# A nanobody against phage late control protein D

A histidine on a loop of the target, met by several residues of the nanobody's CDR2, was the landmark of this site, which also took in a short strand and a hydrophobic patch. The target was phage late control protein D (GPD) from Pseudomonadota, possibly a single domain of it. Nothing was measured: all structures and binding effects were computational predictions.

Target: MLVATAAPFDEHEFKQRRTASHGPITLGALFRQLTTRYGFSPRVAPELDGEPIAHIDQTNESDMAFLTRLAKRFDAVAKPVDELYVLGRKGQIKTLSGKALPDVRLSITHDNRPGDRAFISASFTETSRAKYNGAQTSWWDAAAGKQRVVMVGIAPFKVVTQRYQSEDEARSAAQGEMRRVGREGLQIDVVCPGNPSLAAEGLLLLDESWPGFMQGRWSIKTVKSRGERKGGYRSTVQASGLSV

Starting nanobody: QVQLQESGGGLVQAGGSLRLSCAASGNTYSIPIMGWYRQAPGKERELVASIITSGSTKYADSVKGRFTISRDNAKNTVYLQMNSLKPEDTAVYYCAARGFFRDNASGTLRFGYDYWGQGTQVTVSS

Computed backbone of the complex, before any changes:
């Protein structure tokens, strides 16, 4: 994951691998505990703050990696912004941090042939009916000595192969996966001229040069950039539609 | 597949006018870029004019002020109004489009395919 660094923090200490068990605790309380350890000021979306965590293990995993994994379980984003550390849904980072994420406008131009510096290729996938209508997770019930299953939504279920250590953890993960599946029904992939302002969790604005059904803002999921020997670099962007 | 059909070419005296049109048919979800190229005998194919969905236009220097490109996005049709024609405008004029192709197996729309018409002859007599 690329980290946008507007303010320095001690990456060595933040990247130190740890093994710890946490809980009972709320998501907000755990987030605050871990982020303040490194001098960040935590900002947590109200709807995430009270989410219960009965038990969760951090196993040979840095606090930074753990926070990212933890946020993903609740279909949330954990991201440092200057001296703040923000936990929220996609699109909430600006509100919670008080700082705008960069928007990057992308235009189709007249010089759009293979080999041109301005060349853009793109794909649009509309899966407005999710391949799945539900999500399934499993957890180990130590008291009963067996694996148990949690289902959210209706068939067909996306099976999450990770085994969780409690019913609450498994249910939270299933609910997060269900929200993720619904949001990812619209996707674009764009290969474009390299632009250092493109970043995950930022916004890609497709302007009036694009077909009407593609125009507007898209949430950037990934950016991969490759330098060429001379003359510049190219960015490959995956982005999803904004729901709600 | 997108298929491009040109019309409006022909023989005209110098100083005259012609209007070319090109209709796109087939799988025409969207064609962000449409335009006209030309090729005179013994010369390389060159851009004459292009137009983007937004209405943004580009012209070769040799035709600026004399030619006007326009499009009807609802009909996927591009037009080239050619005024004050000169003998050096004599060429085969090709409609070109850069648009989307639907992969029916996946339903994915992919942008970047070039489509070309068969060409229409424009001859300007002195």
């Amino acid at each position: 994951m690329l980290v946008a660094t507007a303010a320095p923090f001690d990456e060595h200490e933040f990247k130190q691998r740890r093994t710890a068990s946490h809980g009972p605790i709320t998501l907000g309380a755990l987030f605050r505990q871990l982020t303040t350890r490194y001098g960040f000021s935590p900002r947590v979306a109200p709807e995430l703050d009270g989410e219960p965590i009965a038990h969760i293990d951090q196993t040979n995993e840095s606090d930074m990696a753990f926070l990212t994994r933890l946020a993903k379980r609740f279909d949330a984003v954990a991201k440092p912004v200057d001296e703040l550390y923000v936990l929220g849904r996609k699109g909430q980072i600006k509100t919670l941090s008080g700082k705008a994420l960069p928007d990057v406008r992308l235009s189709i131009t007249h010089d759009n042939r293979p080999g041109d510096r301005a060349f853009i290729s793109a794909s649009f996938t509309e899966t407005s009916r999710a391949k799945y209508n539900g999500a399934q997770t499993s957890w180990w019930d130590a008291a009963a000595g067996k694996q148990r299953v949690v289902m959210v939504g209706i068939a067909p279920f996306k099976v999450v192969t990770q085994r969780y250590q409690s019913e609450d953890e498994a249910r939270s993960a299933a609910q997060g996966e269900m929200r993720r599946v619904g949001r990812e029904g619209l996707q674009i992939d764009v290969v474009c001229p390299g632009n250092p302002s493109l970043a995950a969790e930022g916004l890609l604005l497709l302007d009036e040069s694009w077909p009407g059904f593609m125009q507007g803002r898209w949430s950037i999921k990934t950016v991969k950039s490759r330098g060429e020997r001379k003359g510049g670099y190219r960015s490959t962007v995956q982005a999803s539609g904004l729901s709600v | 597949q997108v298929q491009l059909q040109e019309s409006g070419g022909g023989l005209v005296q110098a100083g005259g006018s012609l209007r070319l049109s090109c209709a796109a048919s087939g799988n025409t979800y969207s064609i962000p870029i449409m335009g006209w190229y030309r090729q005179a005998p013994g010369k390389e194919r060159e851009l004459v004019a292009s137009i983007i969905t937004s209405g943004s236009t580009k012209y070769a220097d040799s035709v600026k002020g004399r030619f006007t490109i326009s499009r009807d996005n609802a009909k996927n049709t591009v037009y080239l109004q050619m005024n004050s024609l000169k003998p050096e405008d004599t060429a085969v004029y090709y409609c070109a489009a850069r648009g989307f192709f639907r992969d029916n197996a996946s339903g994915t729309l992919r942008f970047g395919y070039d489509y070309w018409g068969q060409g229409t002859q424009v001859t300007v007599s002195s």

Residues were numbered sequentially along each chain, with no antibody scheme.

## The His110 loop and the adjoining strand

Trial 1 put lysine in place of the binder's Ile33, which packed on target Ile108, and tyrosine in place of Lys58, which lay against His110 and formed a salt bridge with Asp111. The predicted change in binding was a large decrease. No reliable pose emerged. Burying a charge or losing the salt bridge could each have been responsible.

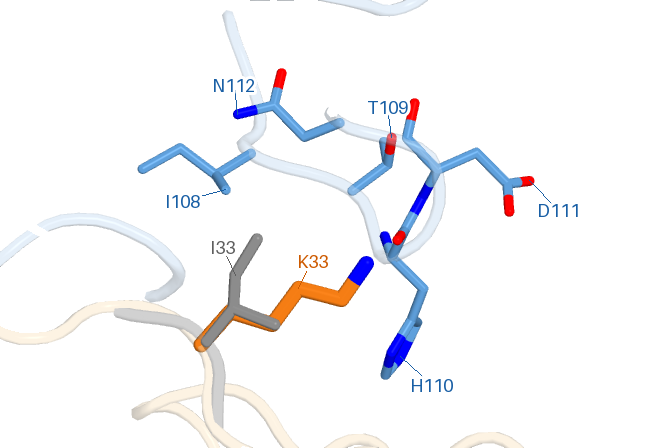
Lysine in place of Ile33, overlaid on the earlier pose near Ile108 and His110, with the old side chain gray, the new one orange and target residues blue. These views use one predicted model apiece and draw its polar contacts as dashes; the description keeps to bonds found in a majority of the models.

Trial 2 put threonine in place of CDR3's Phe111, which rested on target Ile108 and Ala122 and paired backbones with Ala122. Against the running best, the variant lost heavily on predicted affinity. It could not be placed with confidence. Threonine probably filled too little of the hydrophobic space.

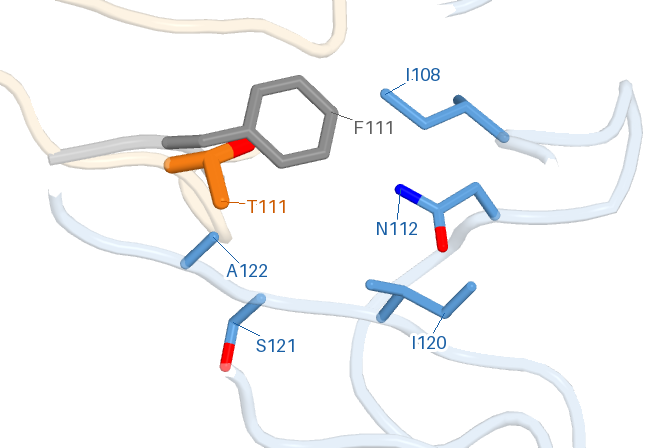
Threonine in place of Phe111, with target Ile108 and Ala122.

Trial 3 put histidine in place of CDR2's Ser50, which hydrogen-bonded to target His110. The substitution was expected to weaken binding greatly. The pose became uncertain, perhaps because a ring could not fit where a small hydroxyl had.

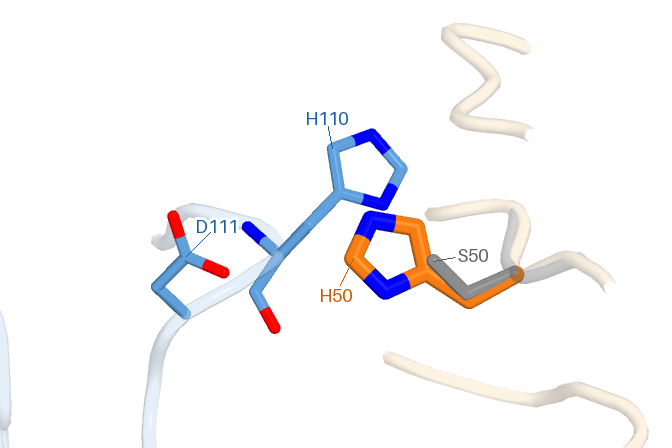
Histidine in place of Ser50, overlaid on the earlier pose beside target His110 and Asp111.

Trial 4 put serine in place of CDR3's Arg110, which only grazed target Ala122 and Ser123. Predicted binding fell steeply. Serine grazed the same residues, so local contacts did not explain the result. Elsewhere, binder Thr108 lost its hydrogen bond to Thr125 and binder Asp114 its salt bridge with Arg113, suggesting that CDR3 had shifted.

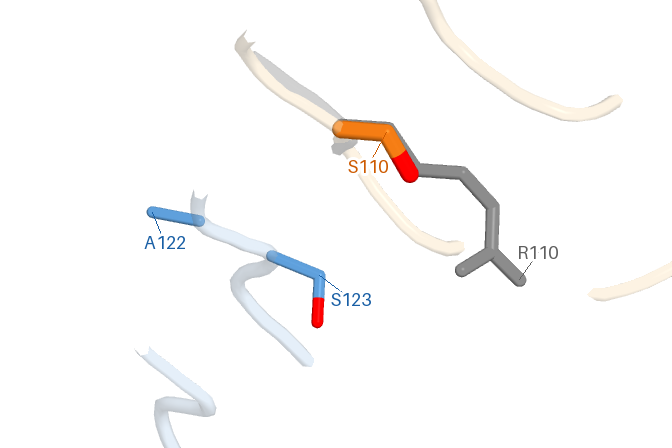
Serine in place of Arg110, with target Ala122 and Ser123.

Trial 5 put leucine in place of CDR2's Ile52, which touched target Thr109, His110 and Ser209, and lysine in place of Phe111, the ring on Ile108 and Ala122. The variant fell far behind the running best on predicted affinity. No dependable pose was found. A charge at position 111 was the likelier cause, given trial 2, but the pair was not separated.

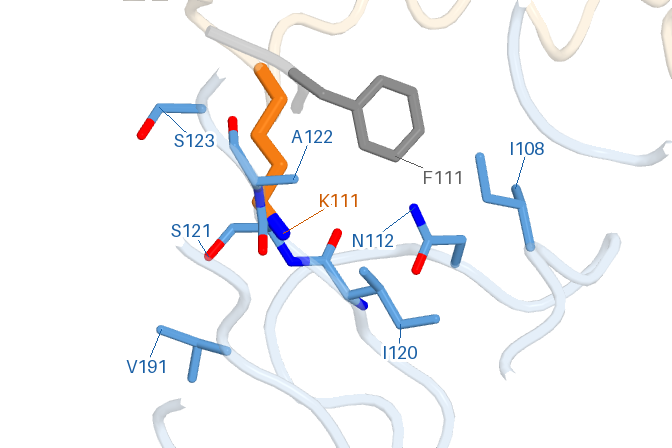
Lysine in place of Phe111, overlaid on the earlier pose near target Ile108 and Ala122.

Trial 6 put proline in place of Lys58, the binder's partner for His110 and Asp111. This was expected to weaken binding sharply. Proline still touched His110 but formed no salt bridge, and binder Pro32, Thr108 and Phe111 lost contacts, despite some new packing in CDR3. Both the missing charge and a constrained backbone may have mattered.

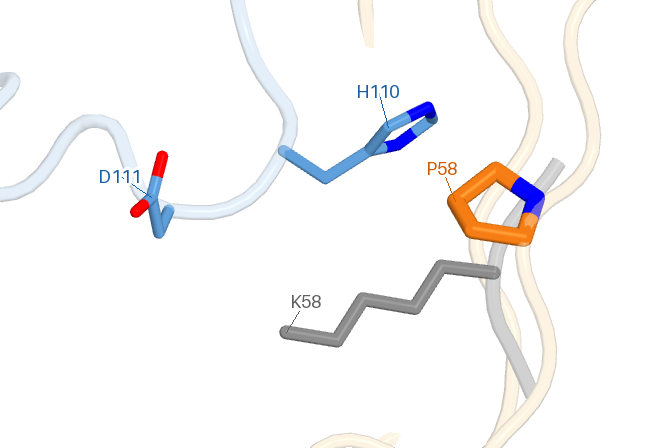
Proline in place of Lys58, with target His110 and Asp111.

## Around Arg113 and Pro211

Trial 7 put glutamate in place of CDR3's Arg98, which hydrogen-bonded to the backbone of target Asn112 and packed on Asn112 and Arg113, close to the latter's like charge. Predicted binding showed little change, and the starting design remained the running best. Glutamate formed a salt bridge with Arg113 and a hydrogen bond to Asn112, but gave up the backbone bond. The gains and the loss may have cancelled.

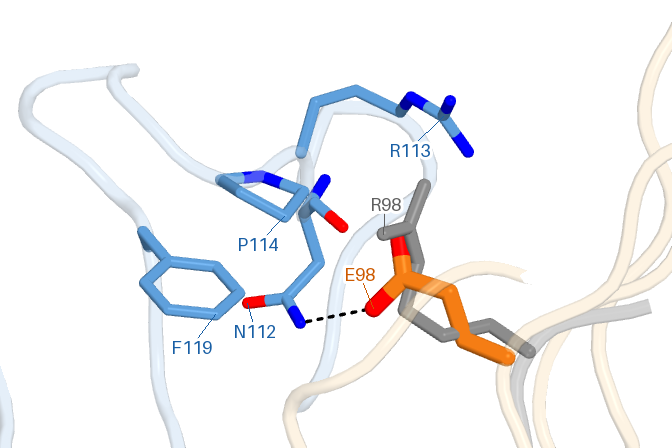
Glutamate in place of Arg98, with target Asn112 and Arg113.

Trial 8 put valine in place of CDR1's Pro32, which sat against target Ile108 and Pro211. The variant lost to the running best on predicted affinity. Valine kept both contacts, while binder Phe100 gained Trp210 and Thr108 lost its bond to Thr125. The contacts gave no clear reason, though proline's rigidity may have helped.

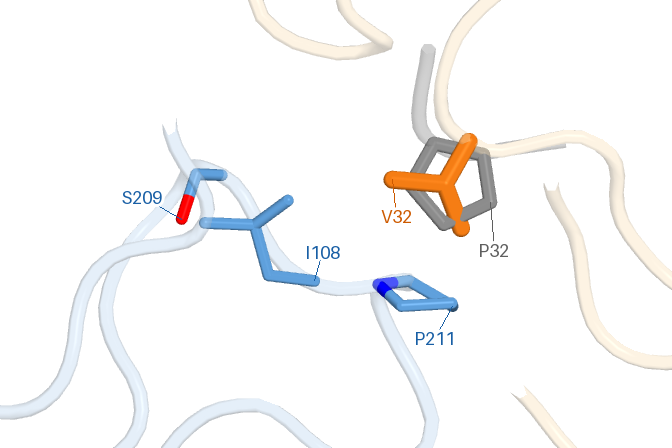
Valine in place of Pro32, with target Ile108 and Pro211.

Trial 9 put glutamine in place of Arg98, the binder residue facing Asn112 and Arg113. It was expected to improve binding and was carried forward. Glutamine hydrogen-bonded to both the backbone and side chain of Asn112. It probably removed the repulsion while keeping the hydrogen-bond donor that glutamate lacked. Elsewhere, binder Phe100 gained Trp210 and Phe213, Thr53 bonded to the Ser209 backbone, and Ile52 left Thr109 and Ser209.

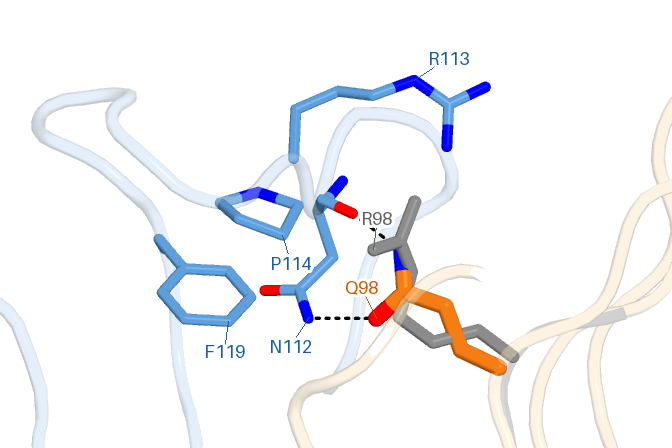
Glutamine in place of Arg98, with target Asn112 and Arg113.

## Phe124 and the span of CDR3

Trial 10 put leucine in place of Ile52, now touching only His110, and tyrosine in place of CDR3's Leu109, which paired backbones with target Phe124 and packed on Phe124 and Phe213. Predicted binding increased, and both substitutions joined the running best. Leucine stayed on His110, and tyrosine kept the Phe124 contacts but left Phe213. Binder Tyr29 and Phe100 also reached Phe124, while Pro32, Thr53 and Ser54 lost contacts. Aromatic clustering may have helped, although neither substitution could be credited alone. Leucine's presence here also pointed to lysine as the problem in trial 5.

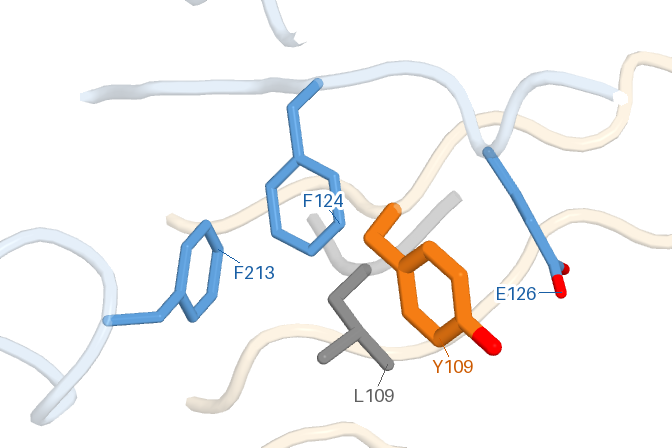
Tyrosine in place of Leu109, with target Phe124, Glu126 and Phe213.

Trial 11 put tyrosine in place of the binder's Gln98, which hydrogen-bonded to Asn112. Against the running best, the variant lost on predicted affinity. The ring lay on target Arg113 and Pro114, apparently a poor exchange for the bonds to Asn112.

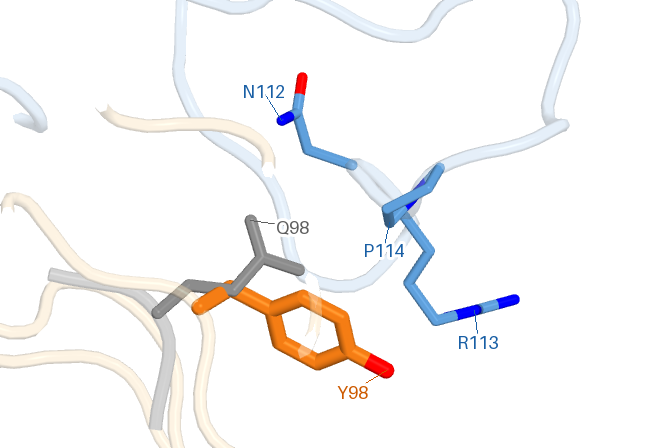
Tyrosine in place of Gln98, with target Asn112, Arg113 and Pro114.

Trial 12 put isoleucine in place of binder Arg110, still only brushing Ala122 and Ser123. It was expected to leave binding about as it was, and was not kept. The contacts were unchanged. Charge therefore seemed dispensable, and unlike serine, a bulkier residue may have supported CDR3's shape.

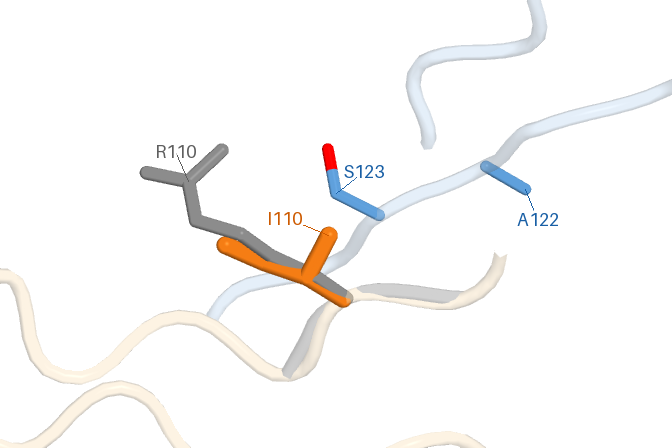
Isoleucine in place of Arg110, with target Ala122 and Ser123.

Trial 13 put tyrosine in place of CDR3's Phe100, which nestled among target Ala122, Phe124, Trp210, Pro211 and Met214. The predicted change in binding was a decrease. Tyrosine lost Trp210, and binder Pro32 left Ile108. The hydroxyl probably suited this nonpolar pocket poorly.

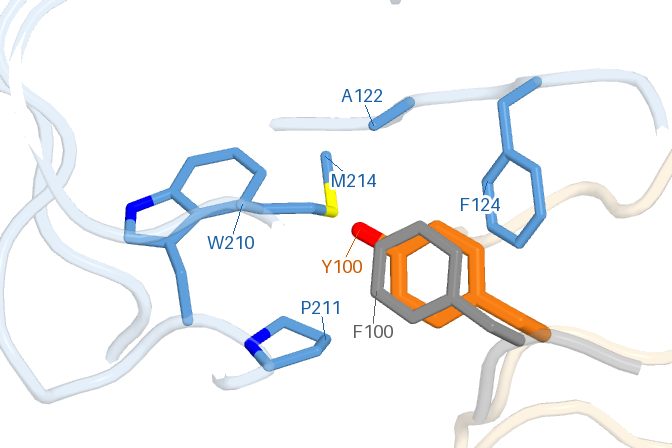
Tyrosine in place of Phe100, with target Ala122, Phe124, Trp210, Pro211 and Met214.

Trial 14 put leucine in place of CDR3's Asp114, which formed a salt bridge with target Arg113. The variant roughly tied the running best on predicted affinity and was not kept. Leucine made no lasting contact, binder Gln98 lost its bond to the Asn112 side chain, and Tyr29 reached target Arg129. The salt bridge apparently contributed little on balance.

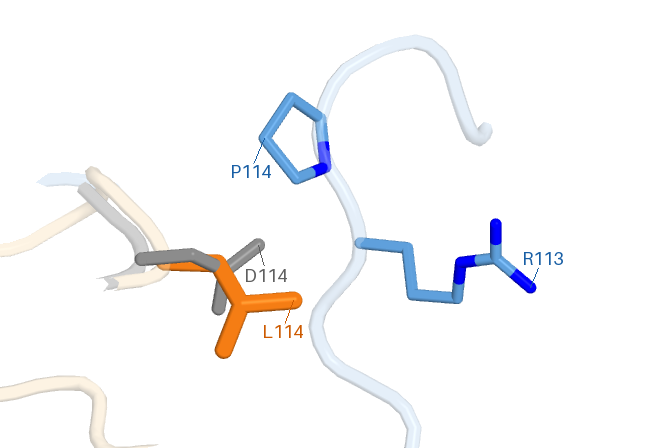
Leucine in place of Asp114, with target Arg113 and Pro114.

## What the target wanted

The overall best came from trial 10 and carried Leu52, Gln98 and Tyr109. Its interface was modelled with confidence, and its predicted binding was far better than at the start.

Final nanobody: QVQLQESGGGLVQAGGSLRLSCAASGNTYSIPIMGWYRQAPGKERELVASILTSGSTKYADSVKGRFTISRDNAKNTVYLQMNSLKPEDTAVYYCAAQGFFRDNASGTYRFGYDYWGQGTQVTVSS

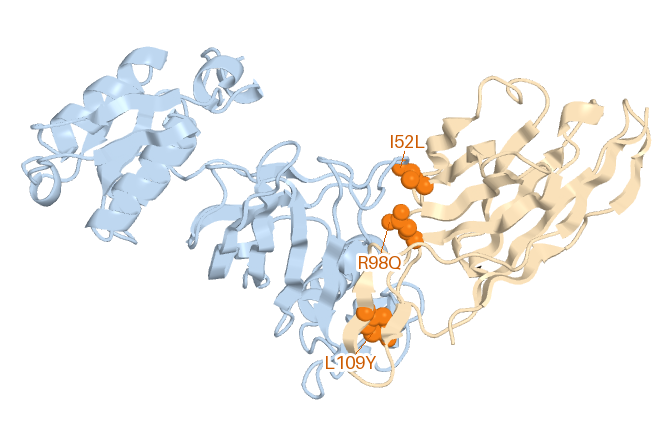
The final complex, with the target pale blue, the binder pale orange and the side chains that differ from the start as orange spheres.

The predictions favored phenylalanine at binder position 111, against target Ile108, and at 100, in the pocket between Phe124 and Trp210. Around the target's His110 loop, they favored a small hydrogen-bonding Ser50, a positive Lys58 for Asp111 and a neutral Gln98 for Asn112. They preferred proline at 32 and supported Leu52 and Tyr109 as a pair, with binder residues 107, 109 and 111 bonding to the target's backbone from Ala122 to Glu126.

Position 114 tolerated leucine, and 110 tolerated isoleucine but not serine. The predictions argued against small polar or charged residues at 111, histidine at 50, proline at 58, and tyrosine at 98 or 100.